Target sequence, GIY-YIG domain-containing protein from Dehalococcoidia: MEWCQIEWKGYYPISTNLTIPSSVNGSGIYAIYEGSGRTPQKLLYIGETYQQTFSQRLKQHQRQWLYKIDTKLLVAFGQVNLPKGTRISIERILDIESCFIYELRPPYNNMSKNGHCGRDFLIFNLGKIGVMNKVICADNKLIKLIKASNK
Starting binder sequence, a 90-residue minibinder: MSKEELQDLLEELLKFARFHLENFKDYLERAREEGDFDDEELELRVEAGRFMYKLLSVVEKELKSYGEEDGDLVIEAEEIKEEFLRVLRQ

Predicted starting complex, target first:
Amino acid sequence: MEWCQIEWKGYYPISTNLTIPSSVNGSGIYAIYEGSGRTPQKLLYIGETYQQTFSQRLKQHQRQWLYKIDTKLLVAFGQVNLPKGTRISIERILDIESCFIYELRPPYNNMSKNGHCGRDFLIFNLGKIGVMNKVICADNKLIKLIKASNK
Amino acid sequence: MSKEELQDLLEELLKFARFHLENFKDYLERAREEGDFDDEELELRVEAGRFMYKLLSVVEKELKSYGEEDGDLVIEAEEIKEEFLRVLRQ
């Protein structure tokens, strides 16, 4: 099991020229919400941005499903913070994304029928977390240990 | 869990606990310098730190049952927990 902290920046209205804010390191995850004004109300999608791929992914979303939604669309960008000495990698970003999708089940993500495949992360969501859980944990051993301690 | 599994878990928890503590200190410093506290973000960071404190305490308790109360990992966990409480009192 590994650990990370996600610092969320948002909420940005979706537009064709929306880019990753400079305050996010460009290797992270993003969350697309349905909302009202600048207030997220429903999580629709979790995605990853390794390197500078967000604009390409947004164009794909717009062609595939975003055009069907008549309400306000918002995005938040999650900066992935790892412990010192732990390197950001595509494999880690994909594993983190999978933890979010498994736990949150956004309607526009294709969830694996076999569940979460990859390493487990204990994830602390900080900043503009929308309607997401504050903590995401798929590690059953840790969950059992915490429950036993609470009696 | 075996003693070795608990030691491995505590070692990993300590890496993240240090990381969180340093980020919390950095957040507080930035918020004070800018004079702009976001109460919701502060609350989330405090809650994460308290959860971390609890996790360290749970694993320490299990390790102490194996006679590891004076181990380096347990000592380090106590130091981080004390530092977190000191930071909260600011």

The site on the target has three parts. Its strands offer a greasy, partly aromatic face with Trp3, Phe124 and Leu126, edged by the polar Gln5 and the acidic Glu7. A nearby helix adds Lys141, Leu142, Leu145, Ile146 and Ser149. Loops bring Gly127 and the positive Lys128 and Lys134. The starting binder covers this site with two helices. On helix 1, Leu13, Phe16 and Phe19 lie against the strands while Glu5 pairs with the target's Lys141. On helix 2, Leu44, Phe51, Leu55 and Val58 supply greasy contacts, and Glu47 pairs with the target's Lys134.

Every structure here is a computer model, and every outcome is a prediction from such models, not a laboratory measurement. Each round makes one swap in the best design so far.

Round 1 is Lys15 to Asp, on the binder's helix 1. The old lysine makes only slight contact with the target's Pro83. What does reversing the charge do?

Result: Predicted affinity rises, and the swap is kept. Asp15 now rests against the target's Trp3, and the binder's Glu41 no longer sits close to the like-charged Glu7 of the target. Perhaps a short acidic group simply suits this edge better than a long basic one.

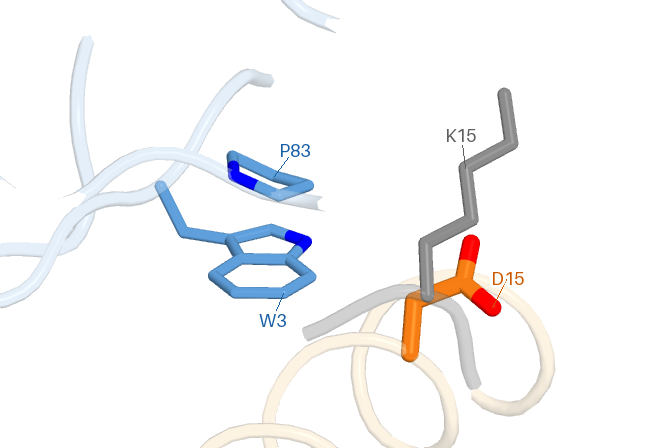
Lys15 to Asp beside the target's Trp3 and Pro83, with the old side chain gray, the new one orange and the target's residues blue. In every panel, a dashed line is a polar contact in that particular model; the text goes by what most predictions agree on, which may be fewer bonds.

Round 2 is Leu44 to Phe, on helix 2. The leucine nestles among the target's Leu126, Gly127, Ile129 and Lys134. Does a larger, aromatic side chain fit there?

Result: Predicted affinity falls, so Leu44 stays. The model gives Phe44 no placement that can be trusted, so its contacts are unknown. The ring may be too bulky for a spot that leucine already fills.

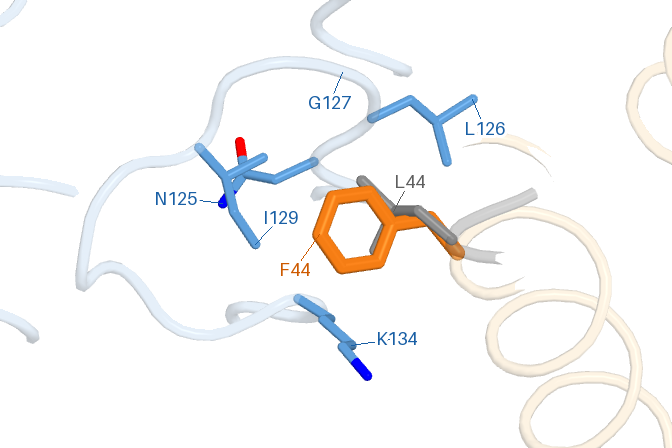
Leu44 to Phe, with the target's Asn125, Leu126, Gly127, Ile129 and Lys134.

Round 3 is Asn23 to Leu, near the end of helix 1. The asparagine lightly touches the target's Gln5 and Glu7. What happens when a greasy side chain takes its place?

Result: This swap is dropped, as predicted affinity falls. Leu23 has no reliably modelled position. A likely reason is that leucine cannot hydrogen-bond with its side chain, a poor match for polar Gln5 and charged Glu7.

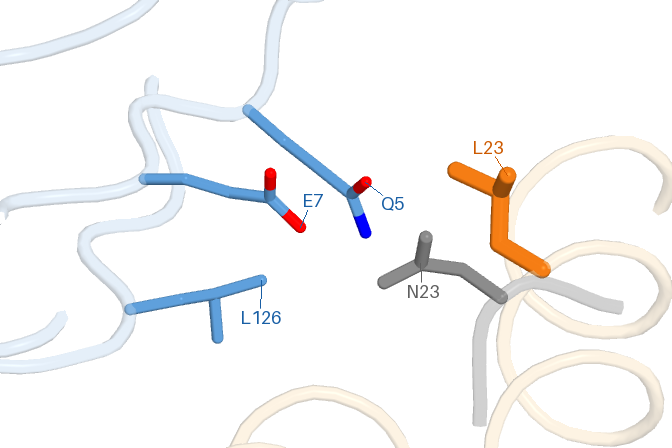
Asn23 to Leu, with the target's Gln5, Glu7 and Leu126.

Round 4 returns to position 15 with Asp15 to Val. The aspartate lies against the target's Trp3. Could a greasy side chain do the same job beside that aromatic ring?

Result: No; predicted affinity falls, and Asp15 remains. Val15 keeps no lasting contact with the target, and the binder's Phe19 also loses its contact with Trp3. Valine lacks the charge and polarity of aspartate, which may be what this position needs.

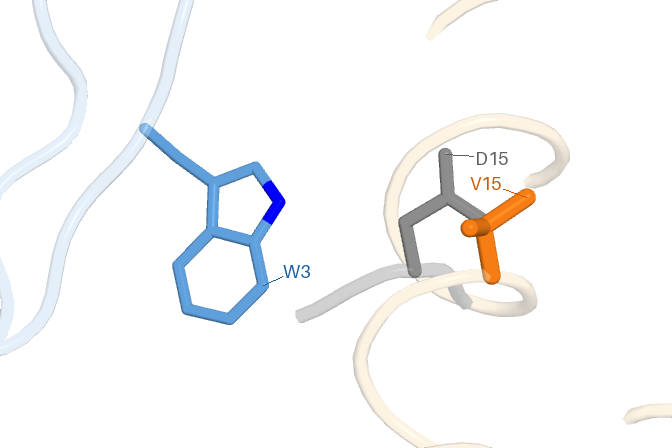
Asp15 to Val beside the target's Trp3.

Round 5 is Glu40 to Met, at the start of helix 2. The glutamate makes light contact with the target's Lys128. How much does its negative charge matter?

Result: Little, by this prediction: affinity holds about level, and the best design so far keeps Glu40. Met40 has no lasting contact of its own, though the binder's Leu13 gains one with the target's Met1. Losing so light a contact may simply cost little.

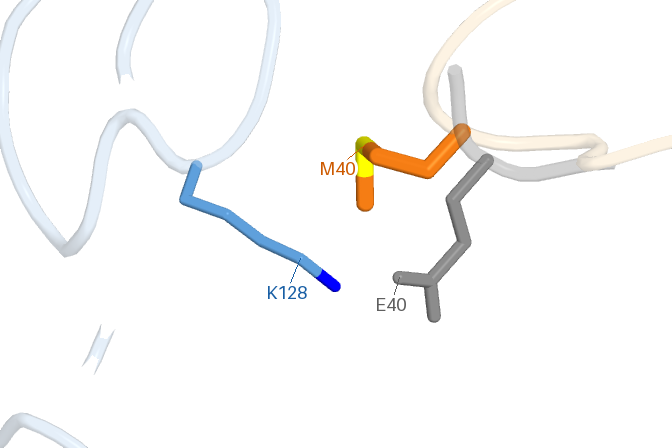
Glu40 to Met near the target's Lys128.

Round 6 is Phe16 to Trp, at the middle of helix 1's contact face. The phenylalanine sits against the target's Trp3 and Phe124. What does a larger aromatic side chain, one that can also hydrogen-bond, change?

Result: Predicted affinity rises, and Trp16 joins the best design so far. It keeps both aromatic neighbors and adds a hydrogen bond to the target's Gln5. Around it, the binder's Leu9 gains the target's Leu142, Leu13 gains Phe124 and Ala48 gains Leu126, while Phe19 loses Gln5 and Leu44 loses Ile129 and Lys134. The combination of aromatic surface and a polar group probably helps here.

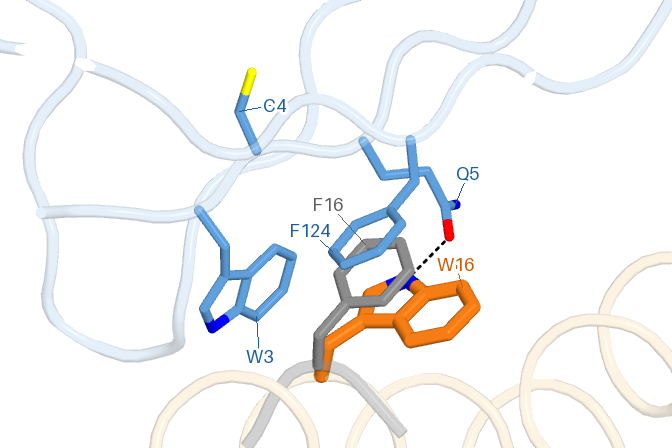
Phe16 to Trp, with the target's Trp3, Cys4, Gln5 and Phe124.

Round 7 is Ala48 to Phe, on helix 2. The small alanine touches the target's Leu126. Is there more to be won by filling the space with a ring?

Result: Predicted affinity falls by a large margin, and Ala48 stays. Yet Phe48 reaches more of the target: Phe124, Asn125, Leu126, Lys134 and Val135. Meanwhile Trp16 loses its hydrogen bond to Gln5, and Leu13 loses Phe124. The added bulk may disturb neighbors that matter more than the new contacts.

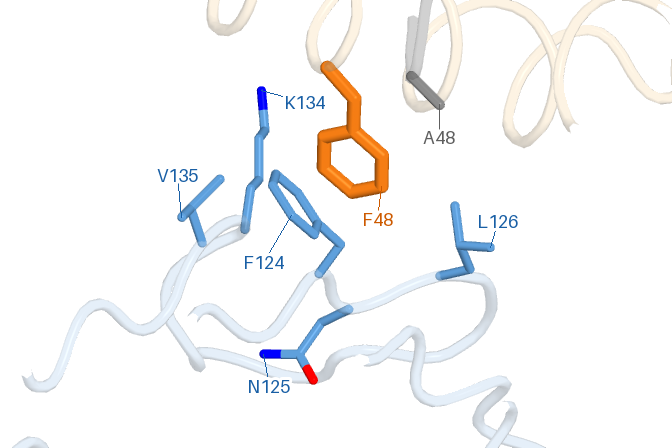
Ala48 to Phe, with the target's Phe124, Asn125, Leu126, Lys134 and Val135.

Round 8 is Met1 to Tyr, at the binder's first residue. The methionine lies against the target's Lys141 and Leu145. What does a ring with a hydroxyl group do in its place?

Result: Predicted affinity falls, and Met1 is retained. Tyr1 keeps both contacts and even adds a hydrogen bond to the backbone of the target's Leu142, so the contacts do not explain the loss.

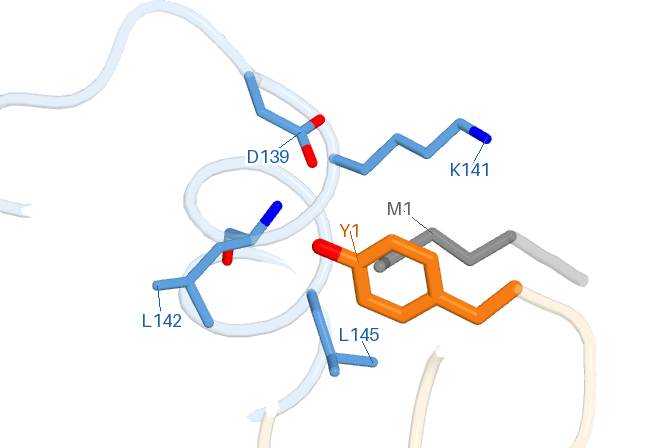
Met1 to Tyr, with the target's Asp139, Lys141, Leu142 and Leu145.

Round 9 is Leu9 to Trp, on helix 1. The leucine packs against the target's Leu142. Does a much larger side chain earn its place?

Result: Predicted affinity is essentially unchanged, so Leu9 stays. Trp9 spreads over the target's Met1, Leu122, Cys137, Asp139 and Leu142, with a hydrogen bond to Asp139. Why so many additions bring no gain is not clear from the contacts.

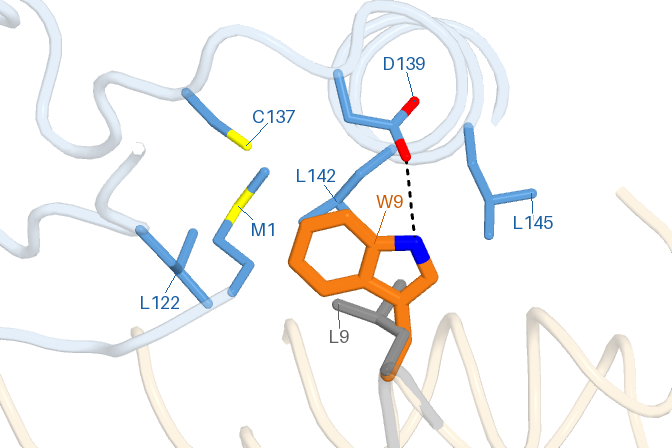
Leu9 to Trp, with the target's Met1, Leu122, Cys137, Asp139, Leu142 and Leu145.

Round 10 is Glu62 to Ile, toward the far end of helix 2's contact face. The glutamate lies along the target's Leu145. Would a greasy partner suit that leucine better?

Result: Predicted affinity falls steeply, and Glu62 is kept. Ile62 still touches Leu145, while the binder's distant Leu44 loses the target's Leu126. Those changes hardly account for so large a drop; loss of the negative charge may contribute.

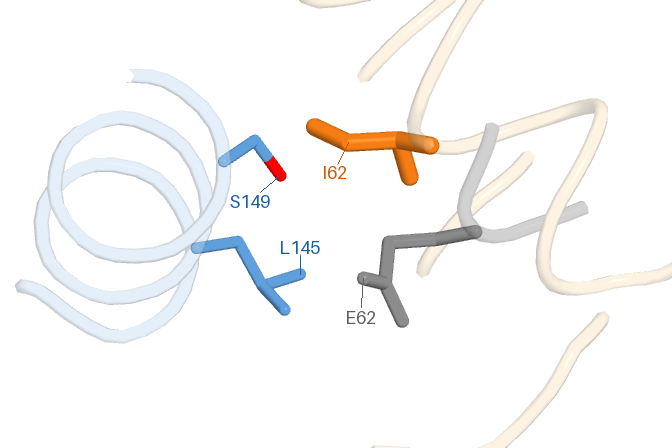
Glu62 to Ile, with the target's Leu145 and Ser149.

Round 11 is Met1 to Phe. The methionine's partners are again the target's Lys141 and Leu145. How does a ring without the hydroxyl fare?

Result: Predicted affinity falls, so Met1 survives again. Phe1 touches the same two residues, and the contacts offer no explanation. Since Tyr1 also loses, a rigid ring may suit this spot less well than flexible methionine.

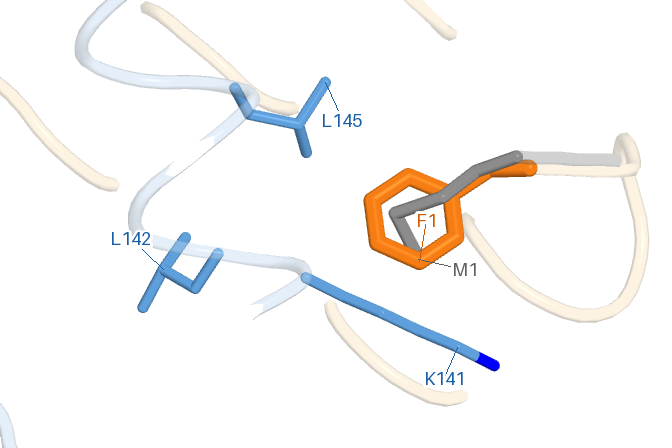
Met1 to Phe, with the target's Lys141, Leu142 and Leu145.

Round 12 is Leu55 to Glu, in the middle of helix 2. The leucine is set against the target's Phe124 and Ile146. What does a negative charge do there?

Result: Predicted affinity drops sharply, and Leu55 stays. Glu55 cannot be placed with confidence. Putting a charge among greasy side chains is generally costly, which probably accounts for the result.

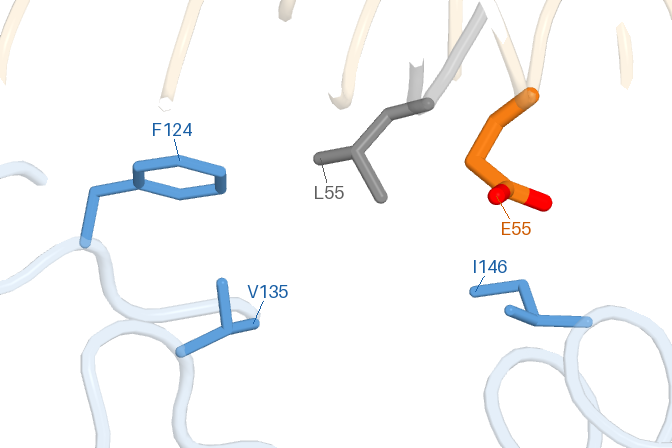
Leu55 to Glu, with the target's Phe124, Val135 and Ile146.

Round 13 is Leu9 to Ala. The leucine still packs against the target's Leu142. How much of that side chain is needed?

Result: Predicted affinity falls, and Leu9 is kept. Ala9 has no lasting contact with the target, although the binder's Glu5 gains contact with Lys141. Alanine is probably too short to cover the greasy surface.

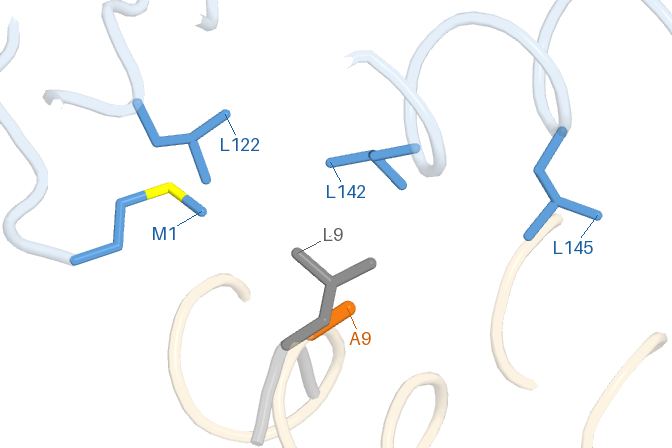
Leu9 to Ala, with the target's Met1, Leu122, Leu142 and Leu145.

Round 14 is Ala48 to Asp. The alanine touches the target's Leu126. What does a small, charged side chain do at this position?

Result: Predicted affinity rises by a large margin, and Asp48 is carried forward. It keeps Leu126 and adds a hydrogen bond to the backbone of the target's Gly127. Nearby, the binder's Phe19 regains Gln5, and Leu44 trades Leu126 for Lys128. The new hydrogen bond, made without much added bulk, is a likely source of the gain.

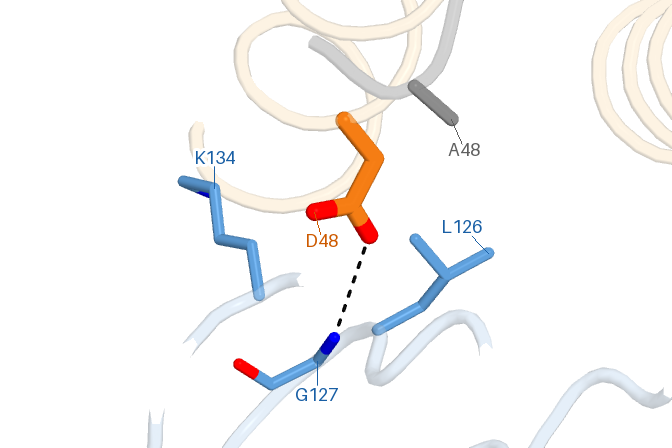
Ala48 to Asp, with the target's Leu126, Gly127 and Lys134.

Round 15 is Val58 to Ile, on helix 2. The valine rests on the target's Leu145 and Ser149. Does one more carbon improve the fit?

Result: Predicted affinity stays about the same, and Val58 remains. Ile58 touches the same two residues, so the extra carbon seems to add little.

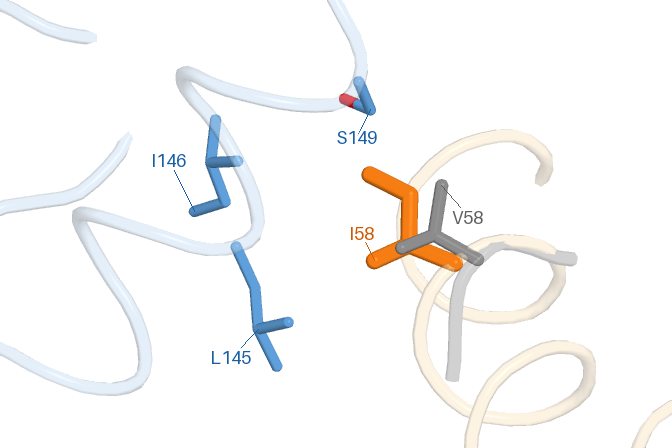
Val58 to Ile, with the target's Leu145, Ile146 and Ser149.

The best design overall is the one from round 14. It carries Asp15, Trp16 and Asp48, and its predicted affinity is far above that of the starting binder.

Final binder sequence: MSKEELQDLLEELLDWARFHLENFKDYLERAREEGDFDDEELELRVEDGRFMYKLLSVVEKELKSYGEEDGDLVIEAEEIKEEFLRVLRQ

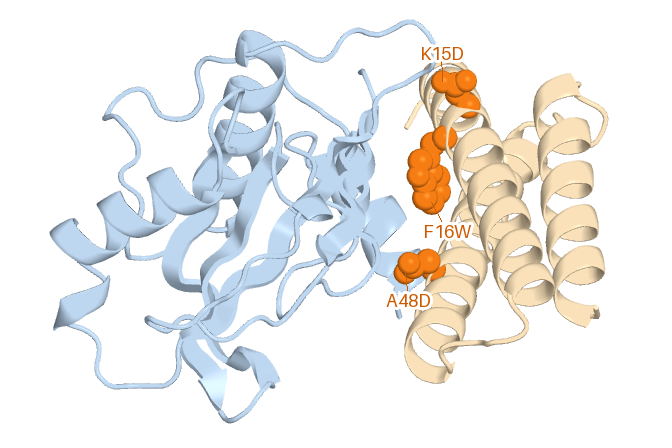
The whole final complex, with the target pale blue, the binder pale orange and the side chains that differ from the start shown as orange spheres.

What does this target want from a binder? The predictions favor a large aromatic side chain at position 16, ideally tryptophan, which meets Trp3 and Phe124 and can hydrogen-bond to Gln5. They favor aspartate at 15, beside Trp3, over lysine or valine. At 48 they favor a small acidic side chain that reaches the backbone of Gly127, and they warn against a bulky ring. Greasy side chains suit positions 9, 44, 55 and 58: leucine or tryptophan at 9 but not alanine, leucine rather than phenylalanine at 44, no charge at 55, and either valine or isoleucine at 58. Asparagine at 23, methionine at 1 and glutamate at 62 are best left alone, though the reasons at 1 and 62 remain unclear. Glutamate at 40 pairs with Lys128 in the final model, but methionine did about as well when tried earlier. Above all, more contacts do not guarantee a better prediction, as Phe48 and Trp9 both show.